# Designing a minibinder against a winged helix-turn-helix protein

The target was a winged helix-turn-helix domain-containing protein from Burkholderiaceae, possibly one domain of a longer chain. Its binding site lay mostly on helices, with contributions from loops.

Target sequence: VLLARIDSLLRRAYSLNAETAVREFGPYRFDANLKQAYVGDQPVNLTMKEFELALLLFQNLDRPLSRAHIVDLIWKQAADIPSRTLDTHMSMLRAKLGLRPGSGYRLTPIYGYGYRPERDERQEEVKS

Starting binder, 89 residues: DAILAEDLADMAQNAQSLYQQRDNMSNAQFEAIAGAIEEPTKIEIRGIEEDLEKEEDEAKRRFYRRMLRGFRRILRFVKRLIRAHRASQ

The predicted pose of the binder on its target:
């Protein structure tokens, strides 16, 4: 009887982890179950590649990622993508997610290497 | 080849999403997304035109022509969206 009660309590504890499928980074939310991104409360329509890339970037803030590493994780075919394919996806993510000065985050290109997703703690507020 | 066709499909999806959501975004966001479709599409068209000039294999030439038609259609569509958006301002 006591052991069965303990098992029930442990099962309830495991169910609490289902609520962590959403990944949050400031105003940005990524629901891995729905494959849906949000900026604030507004849904943002990302393609599947864009969603996977965005989540990879936000999970690696302040760490440089090589082009080869990003391509291997997202495209699974490191040898054959045109070099501009990654750059095009980064440009689209900046536009769709509003990643500009003052947003709190930026995607910094590293010439000849890759990209560094960064927390941008600078506040570019206009003083009155 | 498979990557180029995937890029075409993704850009077509992004152009259609821009159309469908154009009234649900700020003017600045519309312009940023439209530009992120337009400029890379121009670059792809130019790159494919250059590849087609050098390509001798007829099957690959047919594939490149098909990709060109797709990207050119996207470019015309997005340019129309931009004009219509600015005219409605």
């Amino acid at each position: 009887v006591l052991l069965a009660r303990i098992d029930s309590l442990l099962r309830r504890a495991y169910s609490l982890n289902a609520e962590t499928a959403v990944r949050e980074f400031g105003p940005y939310r990524f629901d891995a179950n729905l494959k849906q991104a949000y900026v604030g409360d507004q849904p943002v329509n990302l393609t599947m590649k864009e969603f996977e890339l965005a989540l990879l970037l936000f999970q690696n803030l302040d760490r440089p990622l090589s082009r080869a590493h990003i391509v291997d994780l997202i495209w699974k075919q490191a040898a054959d993508i045109p070099s501009r394919t990654l750059d095009t996806h980064m440009s689209m993510l900046r536009a769709k997610l509003g990643l500009r000065p003052g947003s709190g985050y930026r995607l910094t290109p590293i010439y000849g290497y890759g990209y560094r997703p960064e927390r941008d703690e600078r506040q570019e507020e206009v003083k009155s | 080849d498979a990557i180029l066709a995937e890029d075409l499909a993704d850009m077509a999806q992004n152009a259609q999403s821009l159309y469908q959501q154009r009234d649900n975004m700020s003017n600045a966001q519309f312009e940023a997304i439209a530009g992120a479709i337009e400029e890379p599409t121009k670059i792809e068209i130019r790159g494919i035109e250059e590849d087609l000039e050098k390509e001798e294999d007829e099957a690959k030439r047919r594939f490149y022509r098909r990709m060109l038609r797709g990207f050119r259609r996207i470019l015309r569509f997005v340019k129309r969206l931009i004009r219509a958006h600015r005219a409605s301002q």

The site combined charged target residues (Lys49, Glu50, Arg84, Lys96), polar ones (Asn45, Thr47, Thr85, Thr88) and nonpolar ones (Trp75, Ile81, Met92, Ala95). The binder faced it with its first two helices.

All structures and binding outcomes here were computed, and none was measured. A script chose each replacement in the binder and applied it to the baseline, meaning the best design up to that point.

Design 1. The replacement p.Asn14Asp altered a first-helix residue that hydrogen-bonded to target Glu50 and Lys96 and rested against Met92. Compared with the baseline, it produced far looser predicted binding. No reliable bound arrangement emerged. Aspartate lacks the amide's hydrogen-bond donor, and its charge probably repelled target Glu50.

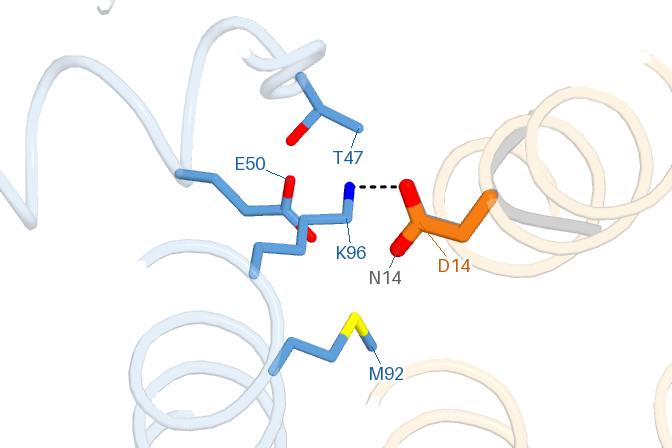
The p.Asn14Asp replacement, with the old side chain gray, the new one orange, and target Thr47, Glu50, Met92 and Lys96 blue. Here and below, any dashes link polar atoms that lie close in one sampled model; the text goes by what most predictions agree on, which may be fewer bonds.

Design 2. In the second helix, p.Glu44Lys reversed the charge of a residue salt-bridged to target Arg84. The modelled complex was likely looser than the baseline's. The lysine only grazed target Thr85, and binder Gln29 lost its hydrogen bond to the backbone of target Lys96. Repulsion between lysine and arginine was a plausible cause.

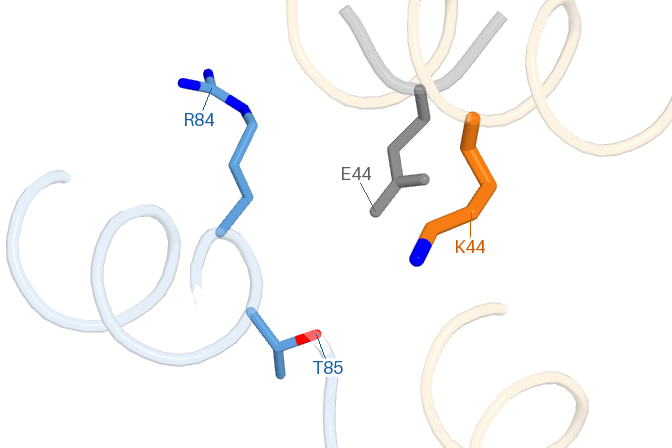
The p.Glu44Lys replacement beside target Arg84 and Thr85.

Design 3. The replacement p.Ile37Ala shortened a second-helix residue that lightly touched target Met92. Predicted binding went down. Alanine kept that faint contact, but binder Gln29 again lost its bond to the target backbone. The isoleucine's bulk may have helped position the helix.

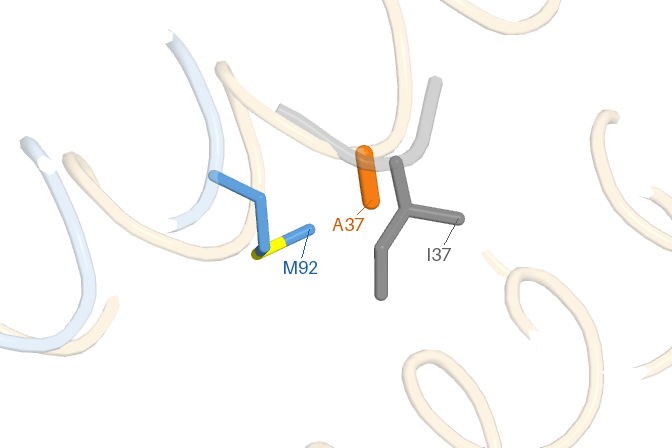
The p.Ile37Ala replacement beside target Met92.

Design 4. With p.Asn14Arg, a long, positive side chain replaced the amide bonded to target Glu50 and Lys96. Carrying it, the binder was predicted to bind far worse than the baseline and could not be placed with confidence. Together with the aspartate result, this suggested a spot suited to a compact, neutral group able to both donate and accept hydrogen bonds.

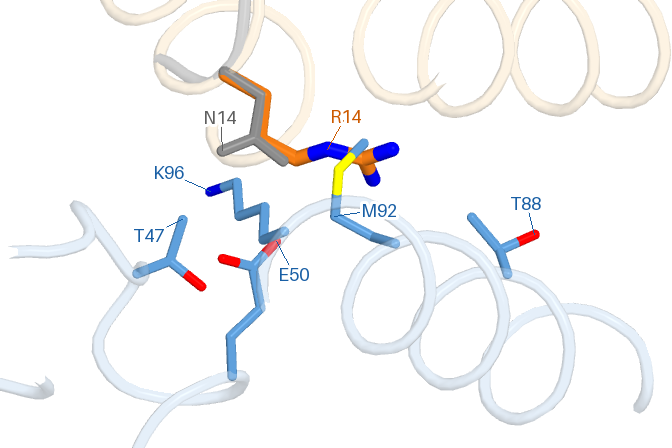
The p.Asn14Arg variant laid onto the baseline's pose, with target Glu50, Met92 and Lys96.

Design 5. The replacement p.Gln21Lys added a positive charge where the first helix brushed target Asn45. The binder was expected to attach less firmly. Lysine brushed the same residue, so the contacts did not explain the loss.

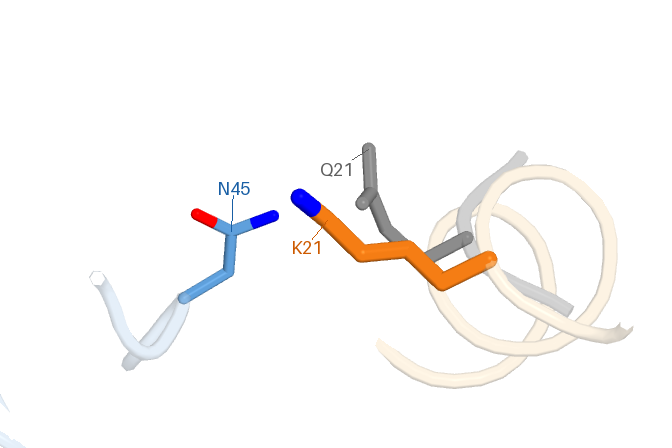
The p.Gln21Lys replacement near target Asn45.

Design 6. In the second helix, p.Ile33Trp enlarged a residue nestled against target Ala95 and Lys96. Relative to the baseline, it gave much looser computed binding. No dependable placement was found, perhaps because the broad, rigid indole ring could not fit where isoleucine had sat.

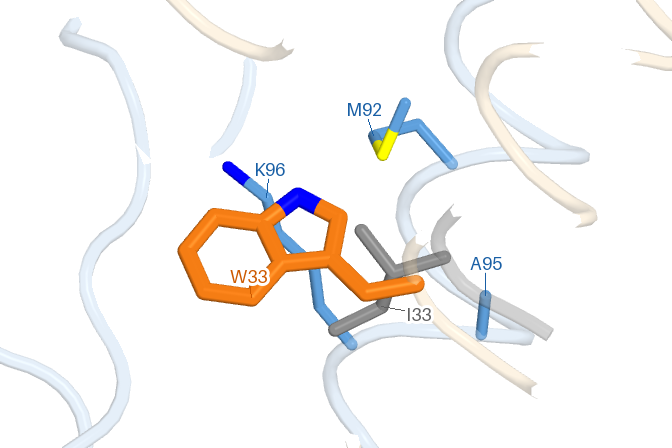
The p.Ile33Trp replacement with target Met92, Ala95 and Lys96.

Design 7. The replacement p.Glu6Thr changed the first-helix residue that formed a salt bridge with target Lys49. The resulting complex was predicted to be looser than the baseline's. Threonine made no lasting contact with the target, probably because it had neither glutamate's reach nor its charge.

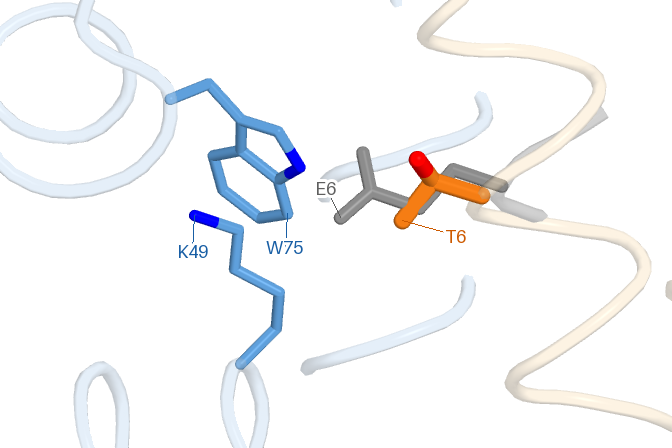
The p.Glu6Thr replacement near target Lys49 and Trp75.

Design 8. With p.Asp10Lys, a first-helix residue lying against target Thr47 switched from negative to positive. Modelled binding fell sharply, leaving no trustworthy bound arrangement. Target Lys49 was nearby, so the replacement may have turned attraction into repulsion while also adding bulk.

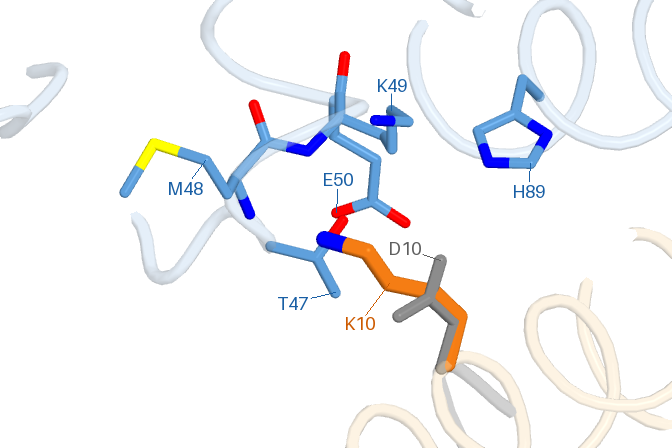
The p.Asp10Lys variant laid onto the baseline's pose, with target Thr47, Lys49, Glu50 and His89.

Design 9. The replacement p.Ser17Asp put an acid where the first helix skimmed target Asn45. Carrying it, the binder was predicted to bind better, and this design became the baseline. Aspartate still only skimmed that residue, and binder Gln13 stopped packing against target Thr47. The contacts did not account for the gain, though longer-range attraction to the site's lysines was one possibility.

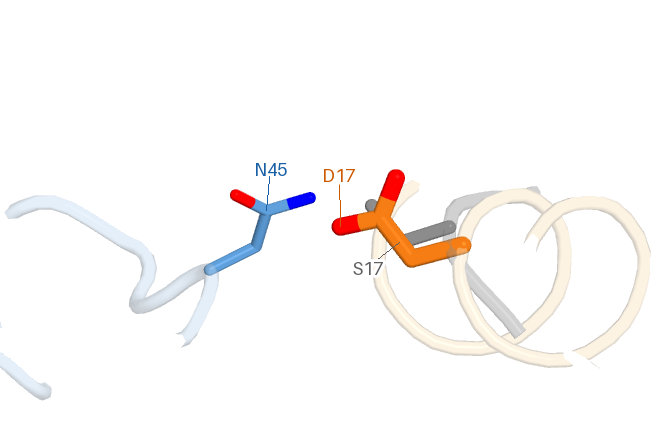
The p.Ser17Asp replacement beside target Asn45.

Design 10. In the first helix, p.Gln16Ala trimmed a residue that had no persistent target contact. The binder was expected to attach less firmly than the baseline. Alanine made no such contact either, leaving the result without an explanation at the interface.

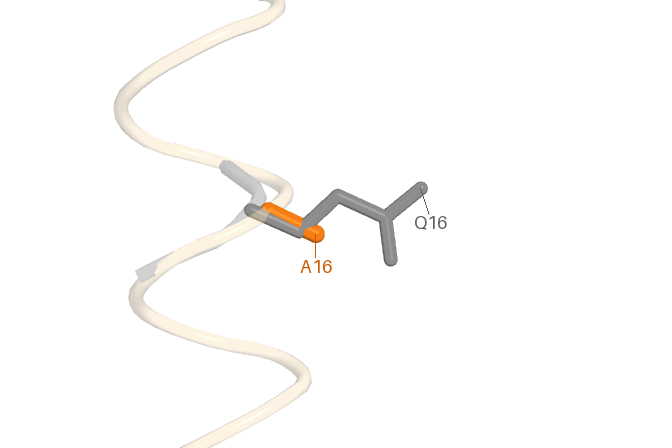
The p.Gln16Ala replacement, with no target residue close enough to draw.

Design 11. The replacement p.Gln29Val altered the second-helix residue that, in the starting binder, hydrogen-bonded to the backbone of target Lys96. It produced looser predicted binding than the baseline. Valine did not consistently reach the target, although binder Ile3 gained packing against target Trp75. A long, polar side chain seemed useful at position 29.

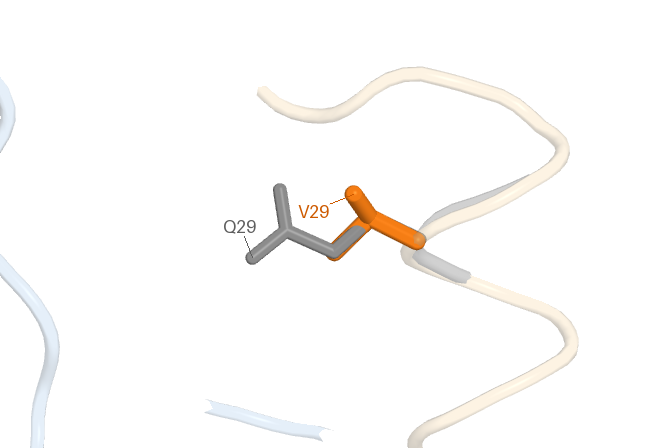
The p.Gln29Val replacement, with the old binder laid onto the new pose and no target residue close enough to draw.

Design 12. With p.Ile43Gln, a second-helix residue in glancing contact with target Arg84 became polar. The modelled complex was likely no tighter or looser than the baseline's, so isoleucine stayed. Glutamine made a similar glancing contact, suggesting that little depended on this side chain at that stage.

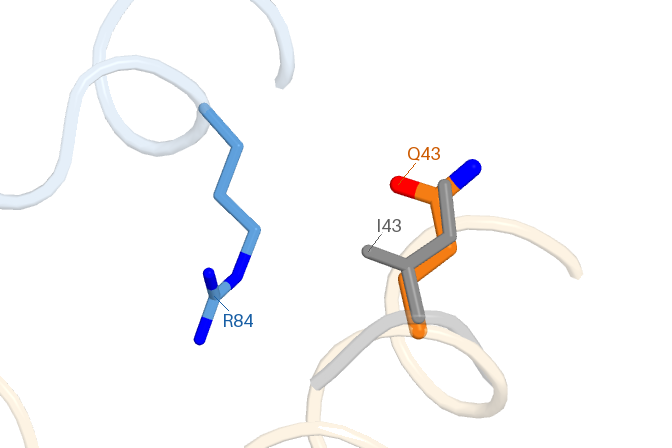
The p.Ile43Gln replacement beside target Arg84.

Design 13. The replacement p.Asp10His substituted a ring for the acid resting on target Thr47. Predicted binding went down. Yet histidine packed against target Thr47, Glu50 and His89 and hydrogen-bonded to Glu50, while binder Asp7 gained packing against target Thr85. These additions apparently could not make up for the missing negative charge.

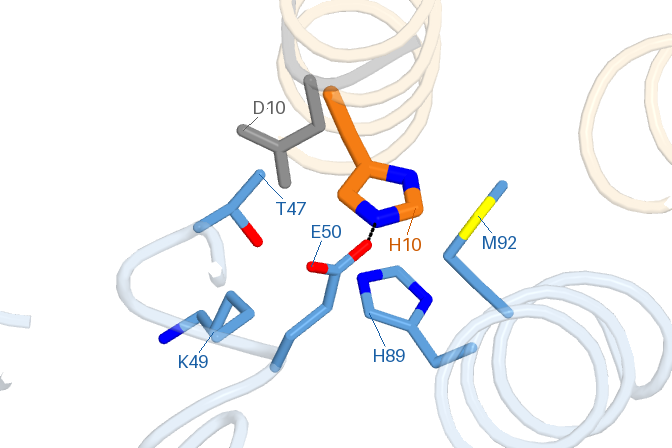
The p.Asp10His replacement among target Thr47, Lys49, Glu50 and His89.

Design 14. In the first helix, p.Asp7Ser shortened a residue that had hydrogen-bonded to target Thr85. Carrying it, the binder was computed to bind much like the baseline, which was retained. Serine scarcely reached the threonine, so that hydrogen bond probably contributed little.

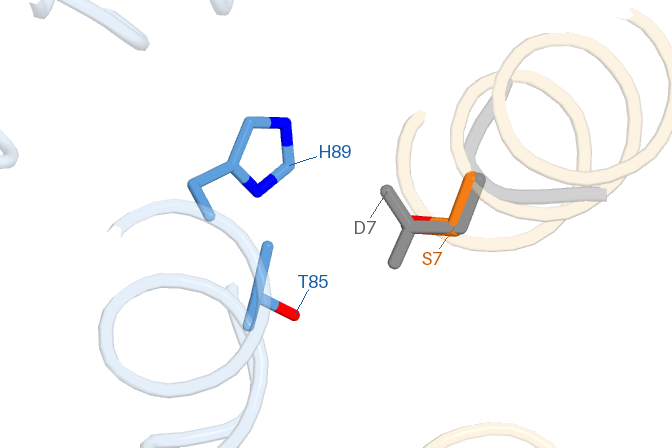
The p.Asp7Ser replacement near target Thr85 and His89.

Design 15. The replacement p.Glu6Thr recurred, now in the binder containing Asp17, where Glu6 only grazed target Lys49 and Trp75. The binder was again expected to attach less firmly. Threonine held no stable contact. Because charges attract over a distance, glutamate may have helped even without a close salt bridge.

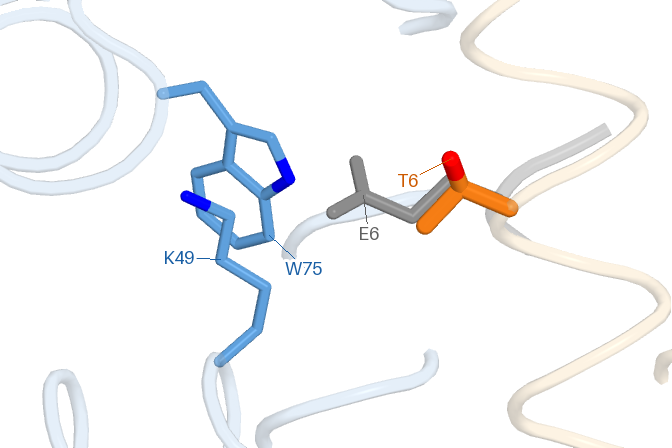
The p.Glu6Thr replacement with target Lys49 and Trp75.

Design 16. With p.Asp10Asn, the acid against target Thr47 became a neutral amide of similar size. This gave looser predicted binding than the baseline. Asparagine preserved the packing, and binder Asp7 gained packing against target Thr85. Since shape changed so little, this was the clearest hint that position 10 benefited from negative charge.

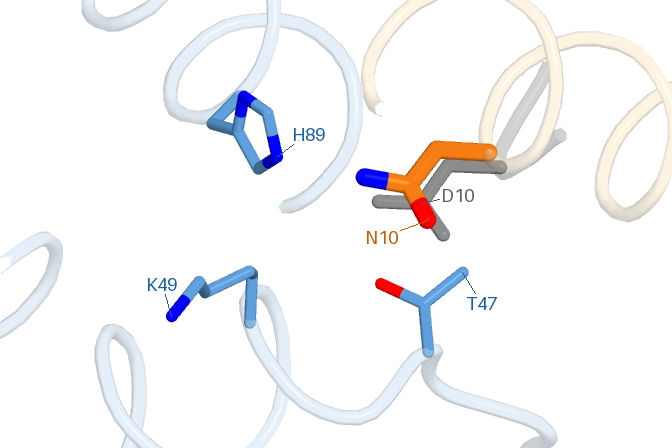
The p.Asp10Asn replacement beside target Thr47, Lys49 and His89.

Design 17. The replacement p.Pro40Val changed a second-helix proline that sat against target Thr88. The complex was predicted to be far tighter, and this design became the baseline. Valine packed against both Thr88 and Met92 of the target. Elsewhere, binder Ile3 gained packing with target Trp75, binder Met11 with target Met92, and binder Gln29 formed a hydrogen bond to target Gln42. Proline lacks the backbone NH used in helical hydrogen bonding, so valine may have both regularized the helix and improved the nonpolar fit, letting the wider interface settle.

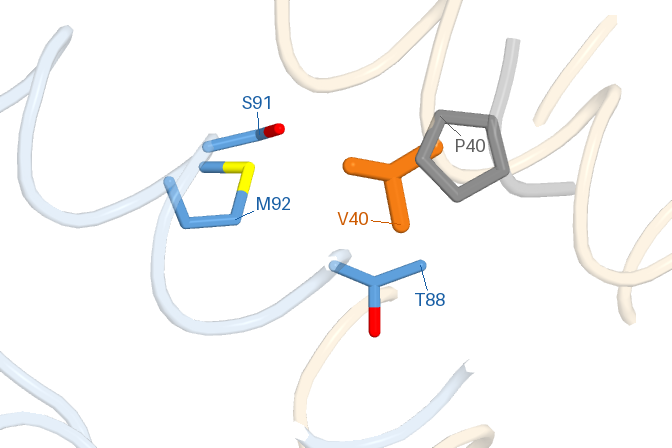
The p.Pro40Val replacement with target Thr88, Ser91 and Met92.

Design 18. The replacement p.Glu44Asn neutralized the residue that lay against target Arg84 and formed a salt bridge with it. Predicted binding stayed about level, and glutamate was kept. Asparagine hydrogen-bonded to the arginine instead. Read alongside the lysine result, this suggested that a neutral polar partner sufficed, whereas a positive one was unfavorable.

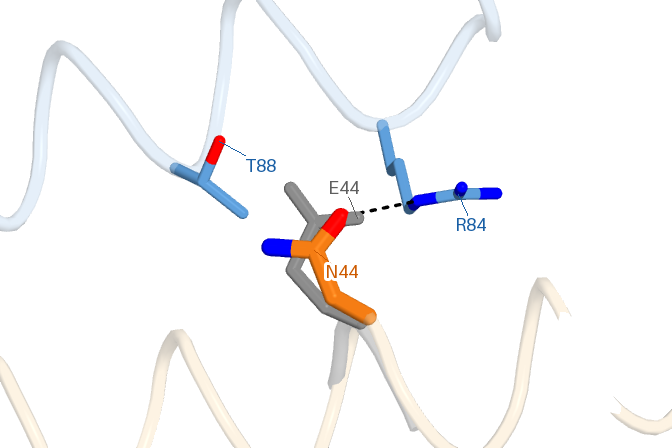
The p.Glu44Asn replacement beside target Arg84 and Thr88.

Design 19. In the first helix, p.Ile3Leu moved the branch point of a side chain packed against target Trp75, Ala78 and Ile81. The binder was expected to attach about as firmly, and the baseline stood. Leucine only brushed target Trp75 and Ile81, and binder Glu6 lost its packing against target Lys49. The exact fit here therefore seemed to matter little.

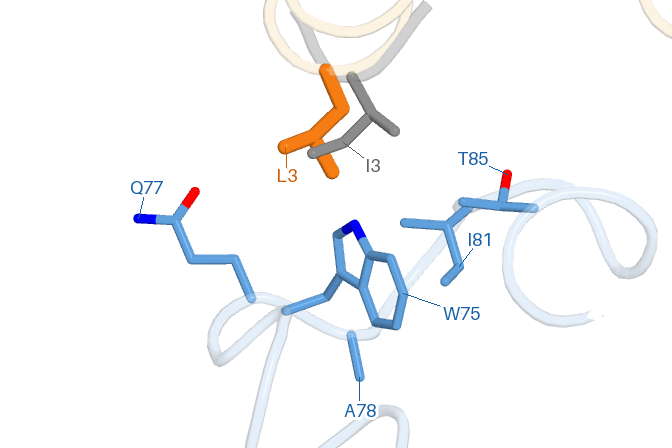
The p.Ile3Leu replacement near target Trp75, Ala78 and Ile81.

The best binder overall was design 17, carrying p.Ser17Asp + p.Pro40Val. It was predicted to bind far better than the starting binder, and its interface was modelled with confidence.

Final sequence: DAILAEDLADMAQNAQDLYQQRDNMSNAQFEAIAGAIEEVTKIEIRGIEEDLEKEEDEAKRRFYRRMLRGFRRILRFVKRLIRAHRASQ

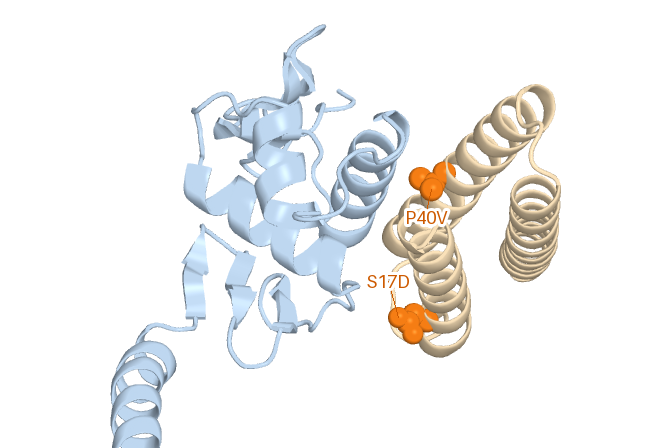
The whole final complex, with the target pale blue, the binder pale orange, and the side chains from p.Ser17Asp + p.Pro40Val as orange spheres.

The predictions favored a binder that covered target Thr88, Met92 and Ala95 with small to medium nonpolar side chains. Binder Ala32, Ile33, Ala36, Ile37 and Val40 supplied these from the second helix, joined by Met11 from the first. Valine in place of proline at position 40 brought the largest predicted gain, while tryptophan at 33 and alanine at 37 were disfavored.

On the polar side, the predictions favored neutral binder Asn14 bonding to target Glu50 and Lys96, and acids at binder positions 6, 10 and 17, facing target Lys49, Thr47 and Asn45 respectively. They also favored keeping binder Gln29, which ended up bonded to target Gln42, and, for unclear reasons, binder Gln16 and Gln21. Binder positions 3, 7 and 43 each tolerated the one alternative tried, and 44 accepted either glutamate or asparagine. The predictions argued against either charge at position 14, removal of the acid at 6 or 10, and lysine at 10, 21 or 44.